The target is Regulation of nuclear pre-mRNA domain containing 1B.

Target sequence: MSSFSESALEKKLSELSNSQQSVQTLSLWLIHHRKHAGPIVSVWHRELRKAKSNRKLTFLYLANDVIQNSKRKGPEFTREFESVLVDAFSHVARKAKFRIDDTKKRKRLLISFYMIKNWVFPVSS

Starting minibinder sequence: MSKEEVRRELQRAYRNAAESYRAFLRSGGRMSPEDYDRLLFRLVRFAILLAEYIKAFGSGSARARALFDYFGRIIKVVLN

Modelled complex:
């Protein structure tokens, strides 16, 4: 069991690739450290903003995987991502560069935005 | 960006996305690659401005909720 640190997370984020295995591996590590969700989401957001344009969409893949797979473990990540996901999506959508043949990336961006629906619009009452 | 600018730009983005979506429906889902790319581009712009609207006016806005629901319906039809 490795200790959580912000520098360890920064390193892991710098090594993140767009493969399903890379995203799932880091997602599991983050969920293991879910009591640190506040610092995790803060570092994730900062590093997303600093990342090169072609890597930014992969950060959204990671967030969606963490949110989806952490729900049965507890609310920590959904709470922390709720405050930043709209801003993060807006950033990626503006800064991502799509080539003429990047229909798949556009679809994934749209799906990523749709997936945050329940965090943007909680049930009234 | 001012709240009025966001509101105005969101309305334009909504109209443009709706125009392309209606064309998609009329074609029975058989758009040219160019028209389909335009639809996706318009949906991305709609999503960006909807996100900016939510930041400016809050997630409690009935207009934001209605537009997000409409966006979701389009996504379910167009991407699947």
């Amino acid at each position: 069991m490795s200790s959580f640190s912000e520098s360890a997370l920064e390193k892991k984020l710098s090594e993140l690739s767009n493969s399903q295995q890379s995203v799932q591996t880091l997602s599991l590590w983050l969920i293991h450290h879910r009591k640190h969700a506040g610092p995790i989401v803060s570092v994730w957001h900062r590093e997303l903003r600093k990342a090169k344009s072609n890597r930014k969409l992969t950060f959204l893949y990671l967030a969606n995987d963490v949110i989806q797979n952490s729900k049965r473990k507890g609310p920590e990540f959904t709470r922390e991502f709720e405050s930043v996901l709209v801003d993060a999506f807006s950033h990626v959508a503006r800064k991502a560069k799509f080539r003429i043949d990047d229909t798949k990336k556009r679809k994934r961006l749209l799906i990523s935005f749709y997936m945050i629906k329940n965090w943007v619009f909680p049930v009234s009452s | 960006m001012s709240k009025e600018e966001v509101r105005r730009e969101l309305q334009r983005a909504y109209r443009n996305a709706a125009e392309s979506y209606r064309a998609f429906l009329r074609s029975g889902g058989r758009m040219s690659p160019e028209d389909y790319d335009r639809l996706l581009f318009r949906l991305v712009r709609f999503a960006i401005l909807l996100a900016e609207y939510i930041k400016a006016f809050g997630s409690g806005s009935a207009r934001a909720r209605a537009l997000f629901d409409y966006f979701g319906r389009i996504i379910k039809v167009v991407l699947n």

All structures and binding outcomes here are computed predictions, and none has been measured experimentally.

## Variant 1: position 52

We begin in the binder's second helix with Glu52 to Trp, and predicted affinity falls. The glutamate hydrogen-bonds to target Ser90 and forms a salt bridge with Arg94. The variant cannot be placed reliably on the target, but losing that charge pairing is a plausible cause. The starting design remains the incumbent.

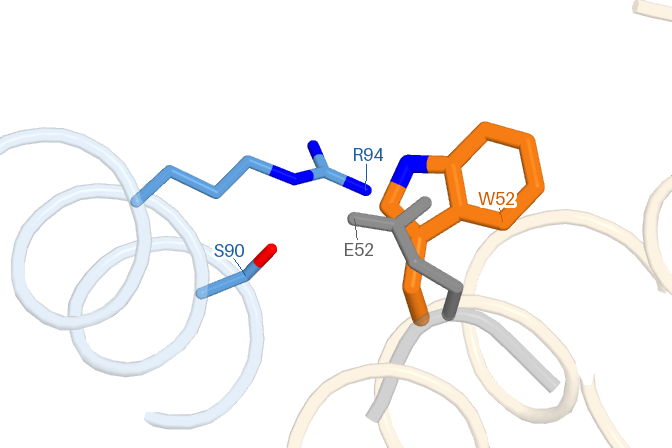
Glu52 to Trp overlaid on the incumbent's pose, with the old side chain gray, the new one orange and target Ser90 and Arg94 blue. Throughout, dashed lines are the polar contacts of just the one model drawn; some don't hold up in repeat predictions, and the text doesn't count them.

## Variant 2: position 43

Leu43 to Phe, in the same binder helix, is predicted to destabilize the complex. Leucine rests against target Leu110, whereas phenylalanine yields no dependable binding geometry. Both are hydrophobic, so shape probably matters here too.

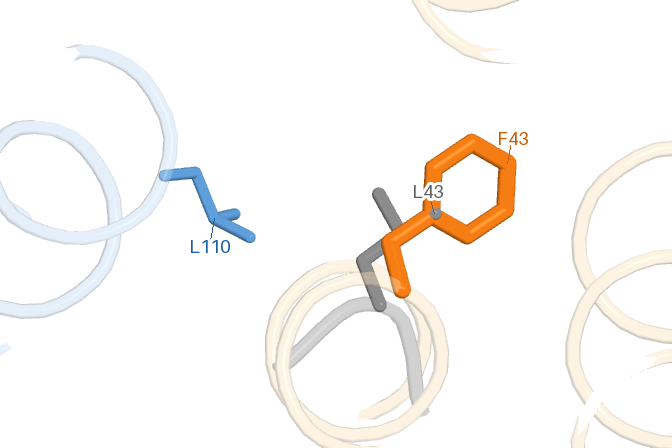
Leu43 to Phe overlaid on the incumbent's pose, beside target Leu110.

## Variant 3: position 40

With Leu40 to Phe, a turn earlier in the binder, the modelled interface deteriorates. Leucine lies against target Thr103, Arg106 and Lys107, polar residues whose methyl or methylene groups still offer a nonpolar surface. A rigid ring may fit it poorly, though the variant's placement is too uncertain to tell.

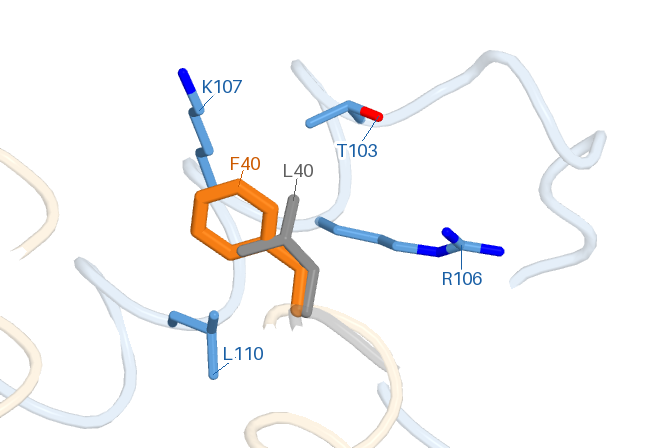
Leu40 to Phe with target Thr103, Arg106, Lys107 and Leu110.

## Variant 4: position 48

Ile48 to Glu, also in the binder's second helix, raises predicted affinity sharply and becomes the incumbent. Isoleucine contacts target Ala93; glutamate keeps that contact and reaches Arg94. Elsewhere, binder Ala51 settles against target Ser90, and binder Lys76 loses its hydrogen bond to target Tyr114. An acidic side chain plausibly suits the arginine's neighbourhood, although the modelled contact is packing rather than a salt bridge.

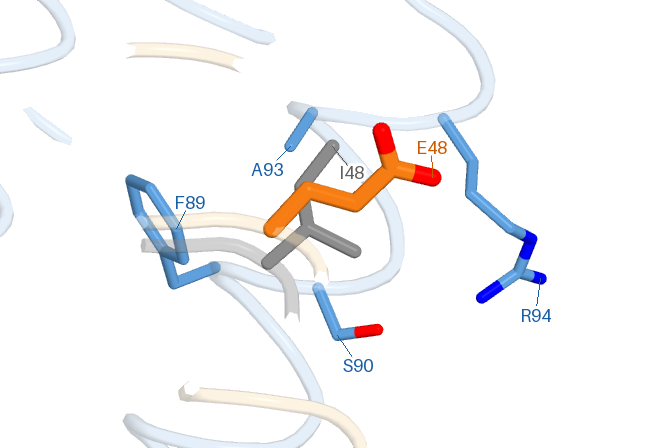
Ile48 to Glu with target Phe89, Ser90, Ala93 and Arg94.

## Variant 5: position 65

In the binder's third helix, Arg65 to Ile makes the modelled interface deteriorate badly. The incumbent's arginine lies against target Phe121 and hydrogen-bonds to Ser124. Isoleucine is shorter and its side chain cannot form hydrogen bonds, which may explain the loss, but there is no trustworthy arrangement of the variant complex to check.

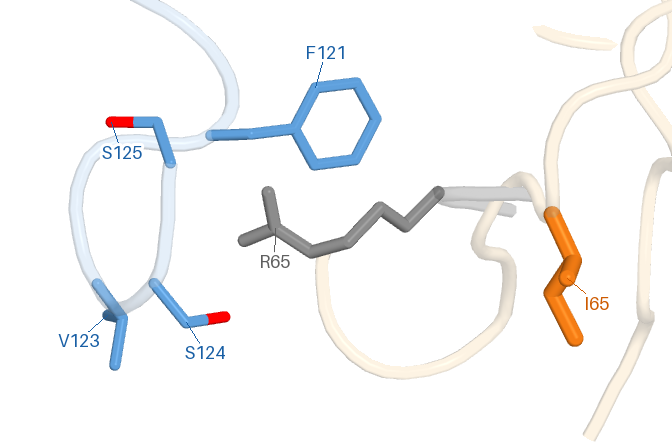
Arg65 to Ile overlaid on the incumbent's pose, near target Phe121, Val123, Ser124 and Ser125.

## Variant 6: position 40

Changing binder Leu40 to Arg is predicted to destabilize the complex severely. Leucine's fit against target Thr103, Arg106 and Lys107 gives way to an ill-defined binding mode. The replacement probably spoils the nonpolar packing, and a positive charge beside basic residues may add repulsion.

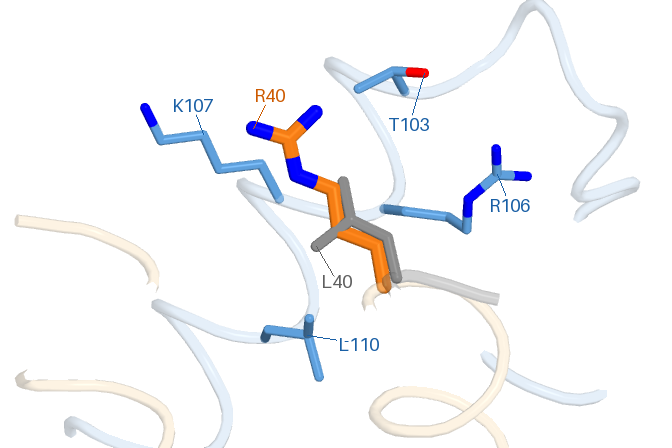
Leu40 to Arg with target Thr103, Arg106, Lys107 and Leu110.

## Variant 7: position 43

The binder replacement Leu43 to Met brings a steep fall in predicted affinity. Methionine touches target Leu110 just as leucine does, so the contacts do not explain the result. Taken with phenylalanine's outcome, it suggests a preference for leucine's compact, branched shape.

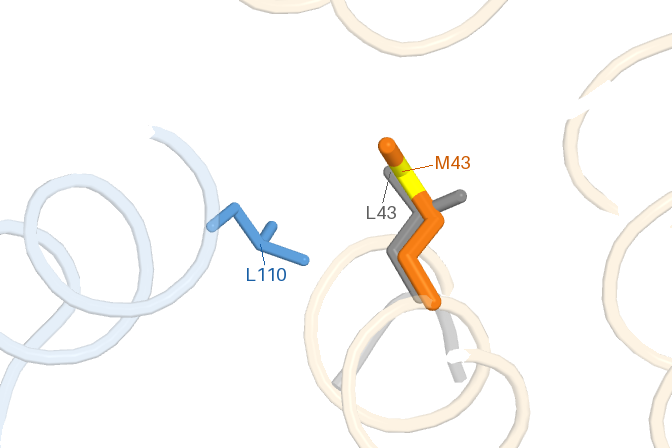
Leu43 to Met beside target Leu110.

## Variant 8: position 64

With Ala64 to Gly in the binder's third helix, the modelled interface deteriorates. Either residue only grazes target Phe121. Further along, binder Asp69 loses its salt bridge to target Lys117, and binder Phe71 parts from target Tyr114. Glycine favors helices less than alanine does, so the cost may come through a looser backbone.

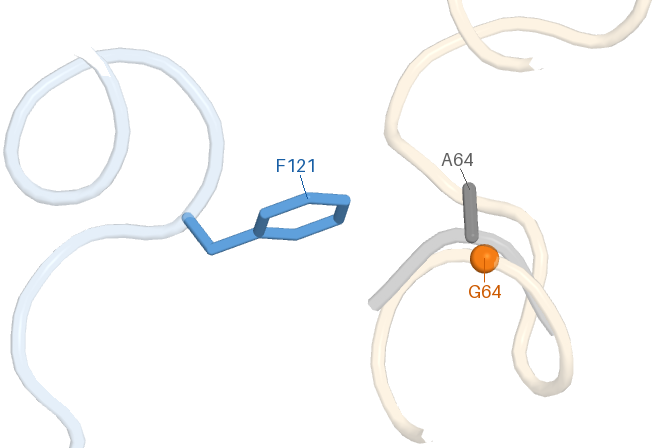
Ala64 to Gly beside target Phe121.

## Variant 9: position 68

Phe68 to Met, a turn further along the binder, leaves predicted affinity essentially unchanged, and the incumbent stays. Methionine preserves the ring's contacts with target Phe113, Lys117 and Phe121, while binder Asp69 loses its salt bridge to Lys117. Apparently neither the aromatic ring nor that bridge is essential.

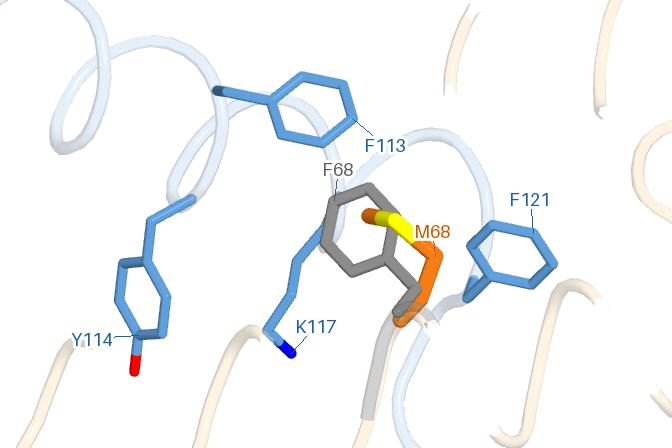
Phe68 to Met with target Phe113, Tyr114, Lys117 and Phe121.

## Variant 10: position 68

Changing binder Phe68 to Ala is predicted to stabilize the complex greatly, and it joins Glu48 in the incumbent. Alanine still meets target Lys117 and Phe121 but no longer reaches Phe113. Binder Ala51 also leaves Phe113, and the salt bridge from binder Asp69 to target Lys117 disappears. These losses do not explain the gain; perhaps a small residue relieves crowding that both phenylalanine and methionine impose.

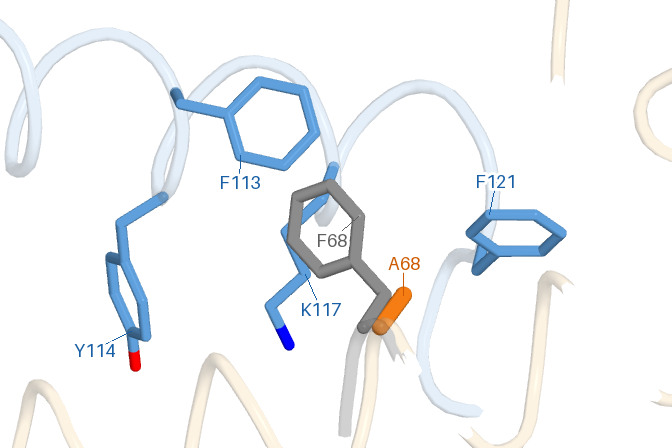
Phe68 to Ala with target Phe113, Tyr114, Lys117 and Phe121.

## Variant 11: position 40

Back in the binder's second helix, Leu40 to Ser makes predicted affinity fall sharply. No convincing docked arrangement emerges. Serine is small and polar, and probably cannot cover the surface that leucine occupies on target Thr103, Arg106 and Lys107.

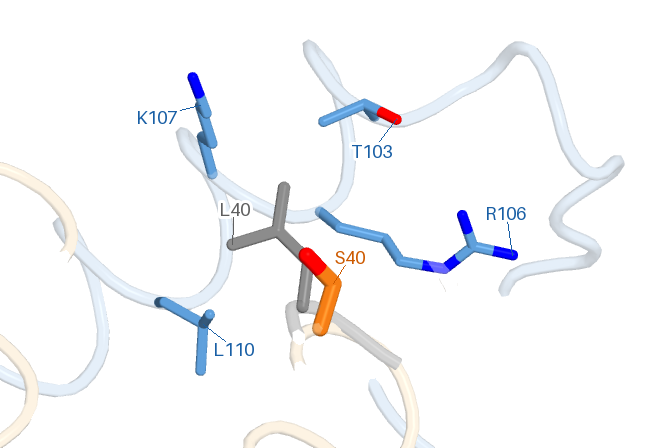
Leu40 to Ser with target Thr103, Arg106, Lys107 and Leu110.

## Variant 12: position 40

With binder Leu40 to Lys, the modelled interface deteriorates severely. Where leucine nestles against target Thr103, Arg106 and Lys107, lysine merely brushes Thr103, Arg106 and Leu110. Binder Tyr36 also comes away from target Lys107, and binder Asp37 loses its hydrogen bond to target Thr103. The whole patch seems to loosen without a well-fitted nonpolar side chain.

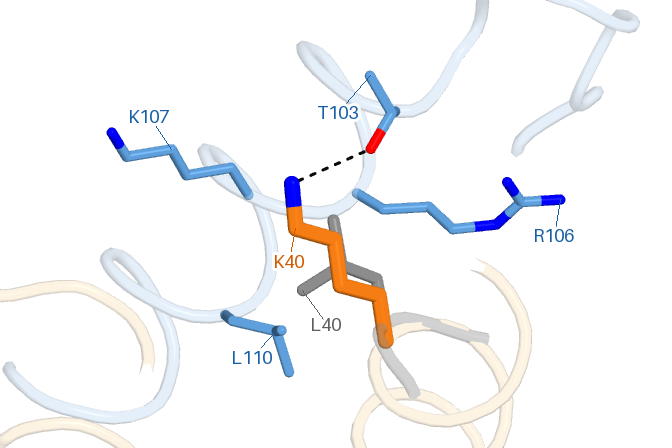
Leu40 to Lys with target Thr103, Arg106, Lys107 and Leu110.

## Variant 13: position 64

Ala64 to Met, in the binder's third helix, is predicted to destabilize the complex strongly. In this incumbent alanine sits against target Phe121, and methionine does too. Binder Ser59 gains contact with that ring, while binder Phe71 loses contact with target Tyr114. These shifts hardly account for so large an effect, but alongside glycine's result they suggest a site sized for alanine.

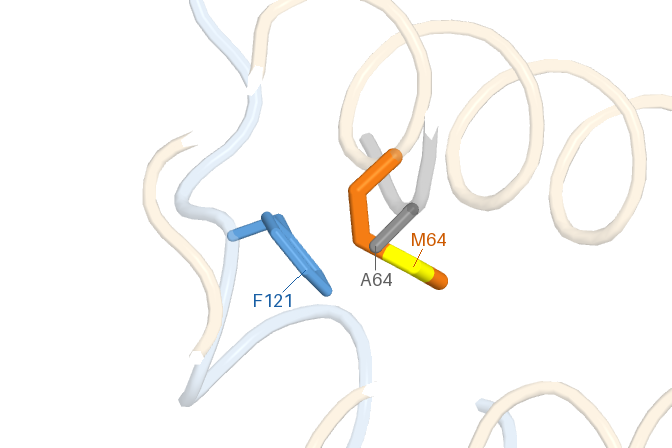
Ala64 to Met beside target Phe121.

## Variant 14: position 71

With Phe71 to Leu in the same binder helix, the modelled interface improves, and the replacement is carried into the incumbent. Phenylalanine spans target Leu110, Phe113 and Tyr114, while leucine keeps only Phe113. No new contact explains the gain, though less bulk may again let the helix sit more comfortably.

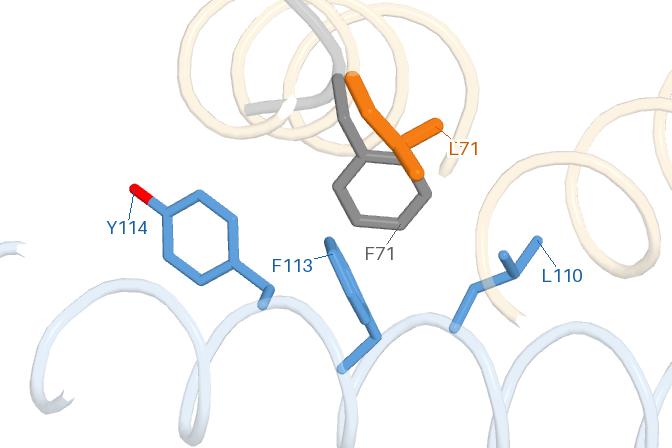
Phe71 to Leu with target Leu110, Phe113 and Tyr114.

## Variant 15: position 41

Phe41 to Ser, in the binder's second helix, leaves predicted affinity about level and is not kept. Both side chains only skim target Arg106. Tolerance of such different chemistry suggests that this position contributes little to the interface.

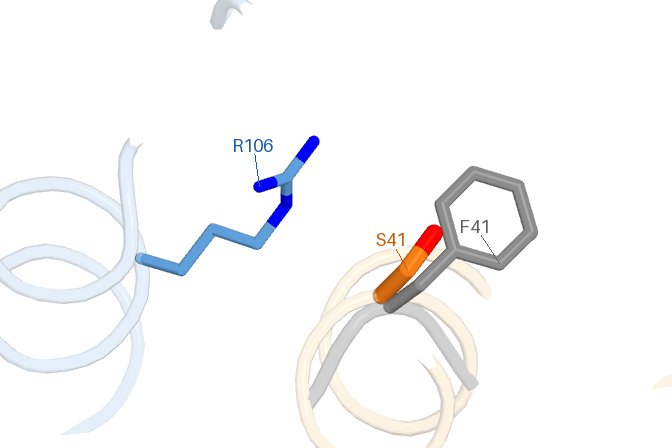
Phe41 to Ser beside target Arg106.

## Variant 16: position 47

Changing binder Ala47 to Tyr, in the second helix, produces a large fall in predicted affinity. Alanine tucks against target Phe89 and Phe113. Tyrosine keeps both, reaches Ala93 and Leu109, and hydrogen-bonds to the Phe89 backbone; binder Ile75 and Leu79 gain contacts too. However, binder Tyr36, Glu48 and Lys55 lose their packing against target Thr103, Arg94 and Asp87, respectively. The ring may act as a wedge that disturbs the fit along the helix.

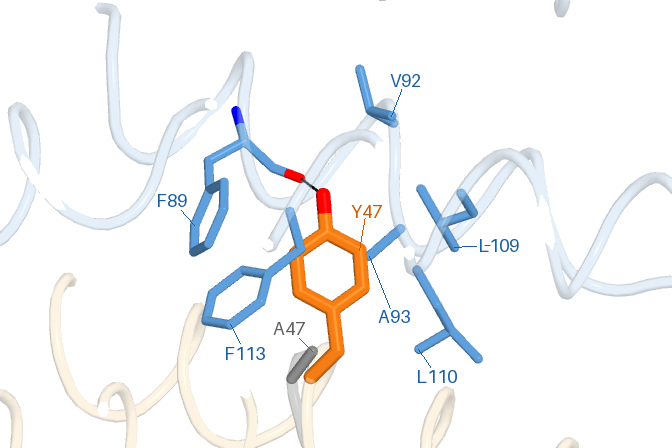
Ala47 to Tyr with target Phe89, Val92, Ala93, Leu109, Leu110 and Phe113.

## The best design and what the target favors

The best design combines Ile48 to Glu, Phe68 to Ala and Phe71 to Leu. Its interface is confidently modelled, and its predicted affinity is far above that of the start.

Final sequence: MSKEEVRRELQRAYRNAAESYRAFLRSGGRMSPEDYDRLLFRLVRFAELLAEYIKAFGSGSARARALADYLGRIIKVVLN

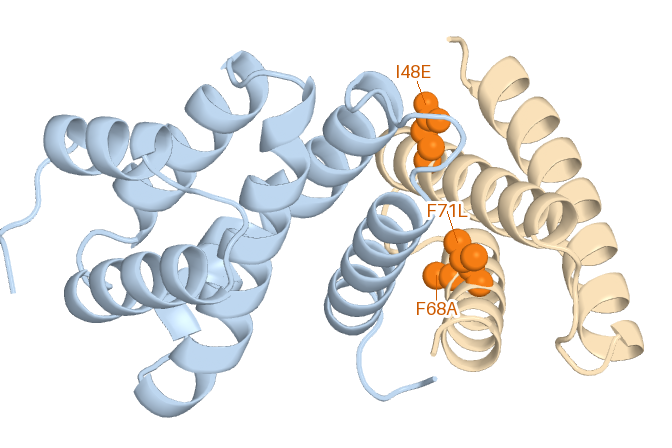
The final complex, with the target pale blue, the binder pale orange and the side chains that differ from the start as orange spheres.

The predictions favor a closely fitted nonpolar face on the binder's second helix. Binder Leu40 covers target Thr103, Arg106 and Lys107, and aromatic, basic and small polar substitutes all fare worse. Against target Leu110, binder Leu43 is preferred to phenylalanine or methionine. Binder Ala47 suits target Phe89 and Phe113 far better than tyrosine does. Binder Val44 and Leu50 extend this face but are untested.

Near target Arg94, the predictions favor glutamate at binder positions 48 and 52, the latter supplying a salt bridge and a hydrogen bond to target Ser90. Binder Lys55, also untested, pairs with target Asp87.

On the third helix, they favor modest side chains against the target's aromatic rings: alanine at 64 and 68 beside Phe121, and leucine at 71 beside Phe113. Binder Arg65, also on Phe121, is much preferred to isoleucine. The modelled results argue against replacing Leu40 or Leu43, putting glycine at 64, or placing bulk at 47, 64 or 68, even when a larger residue touches more of the target.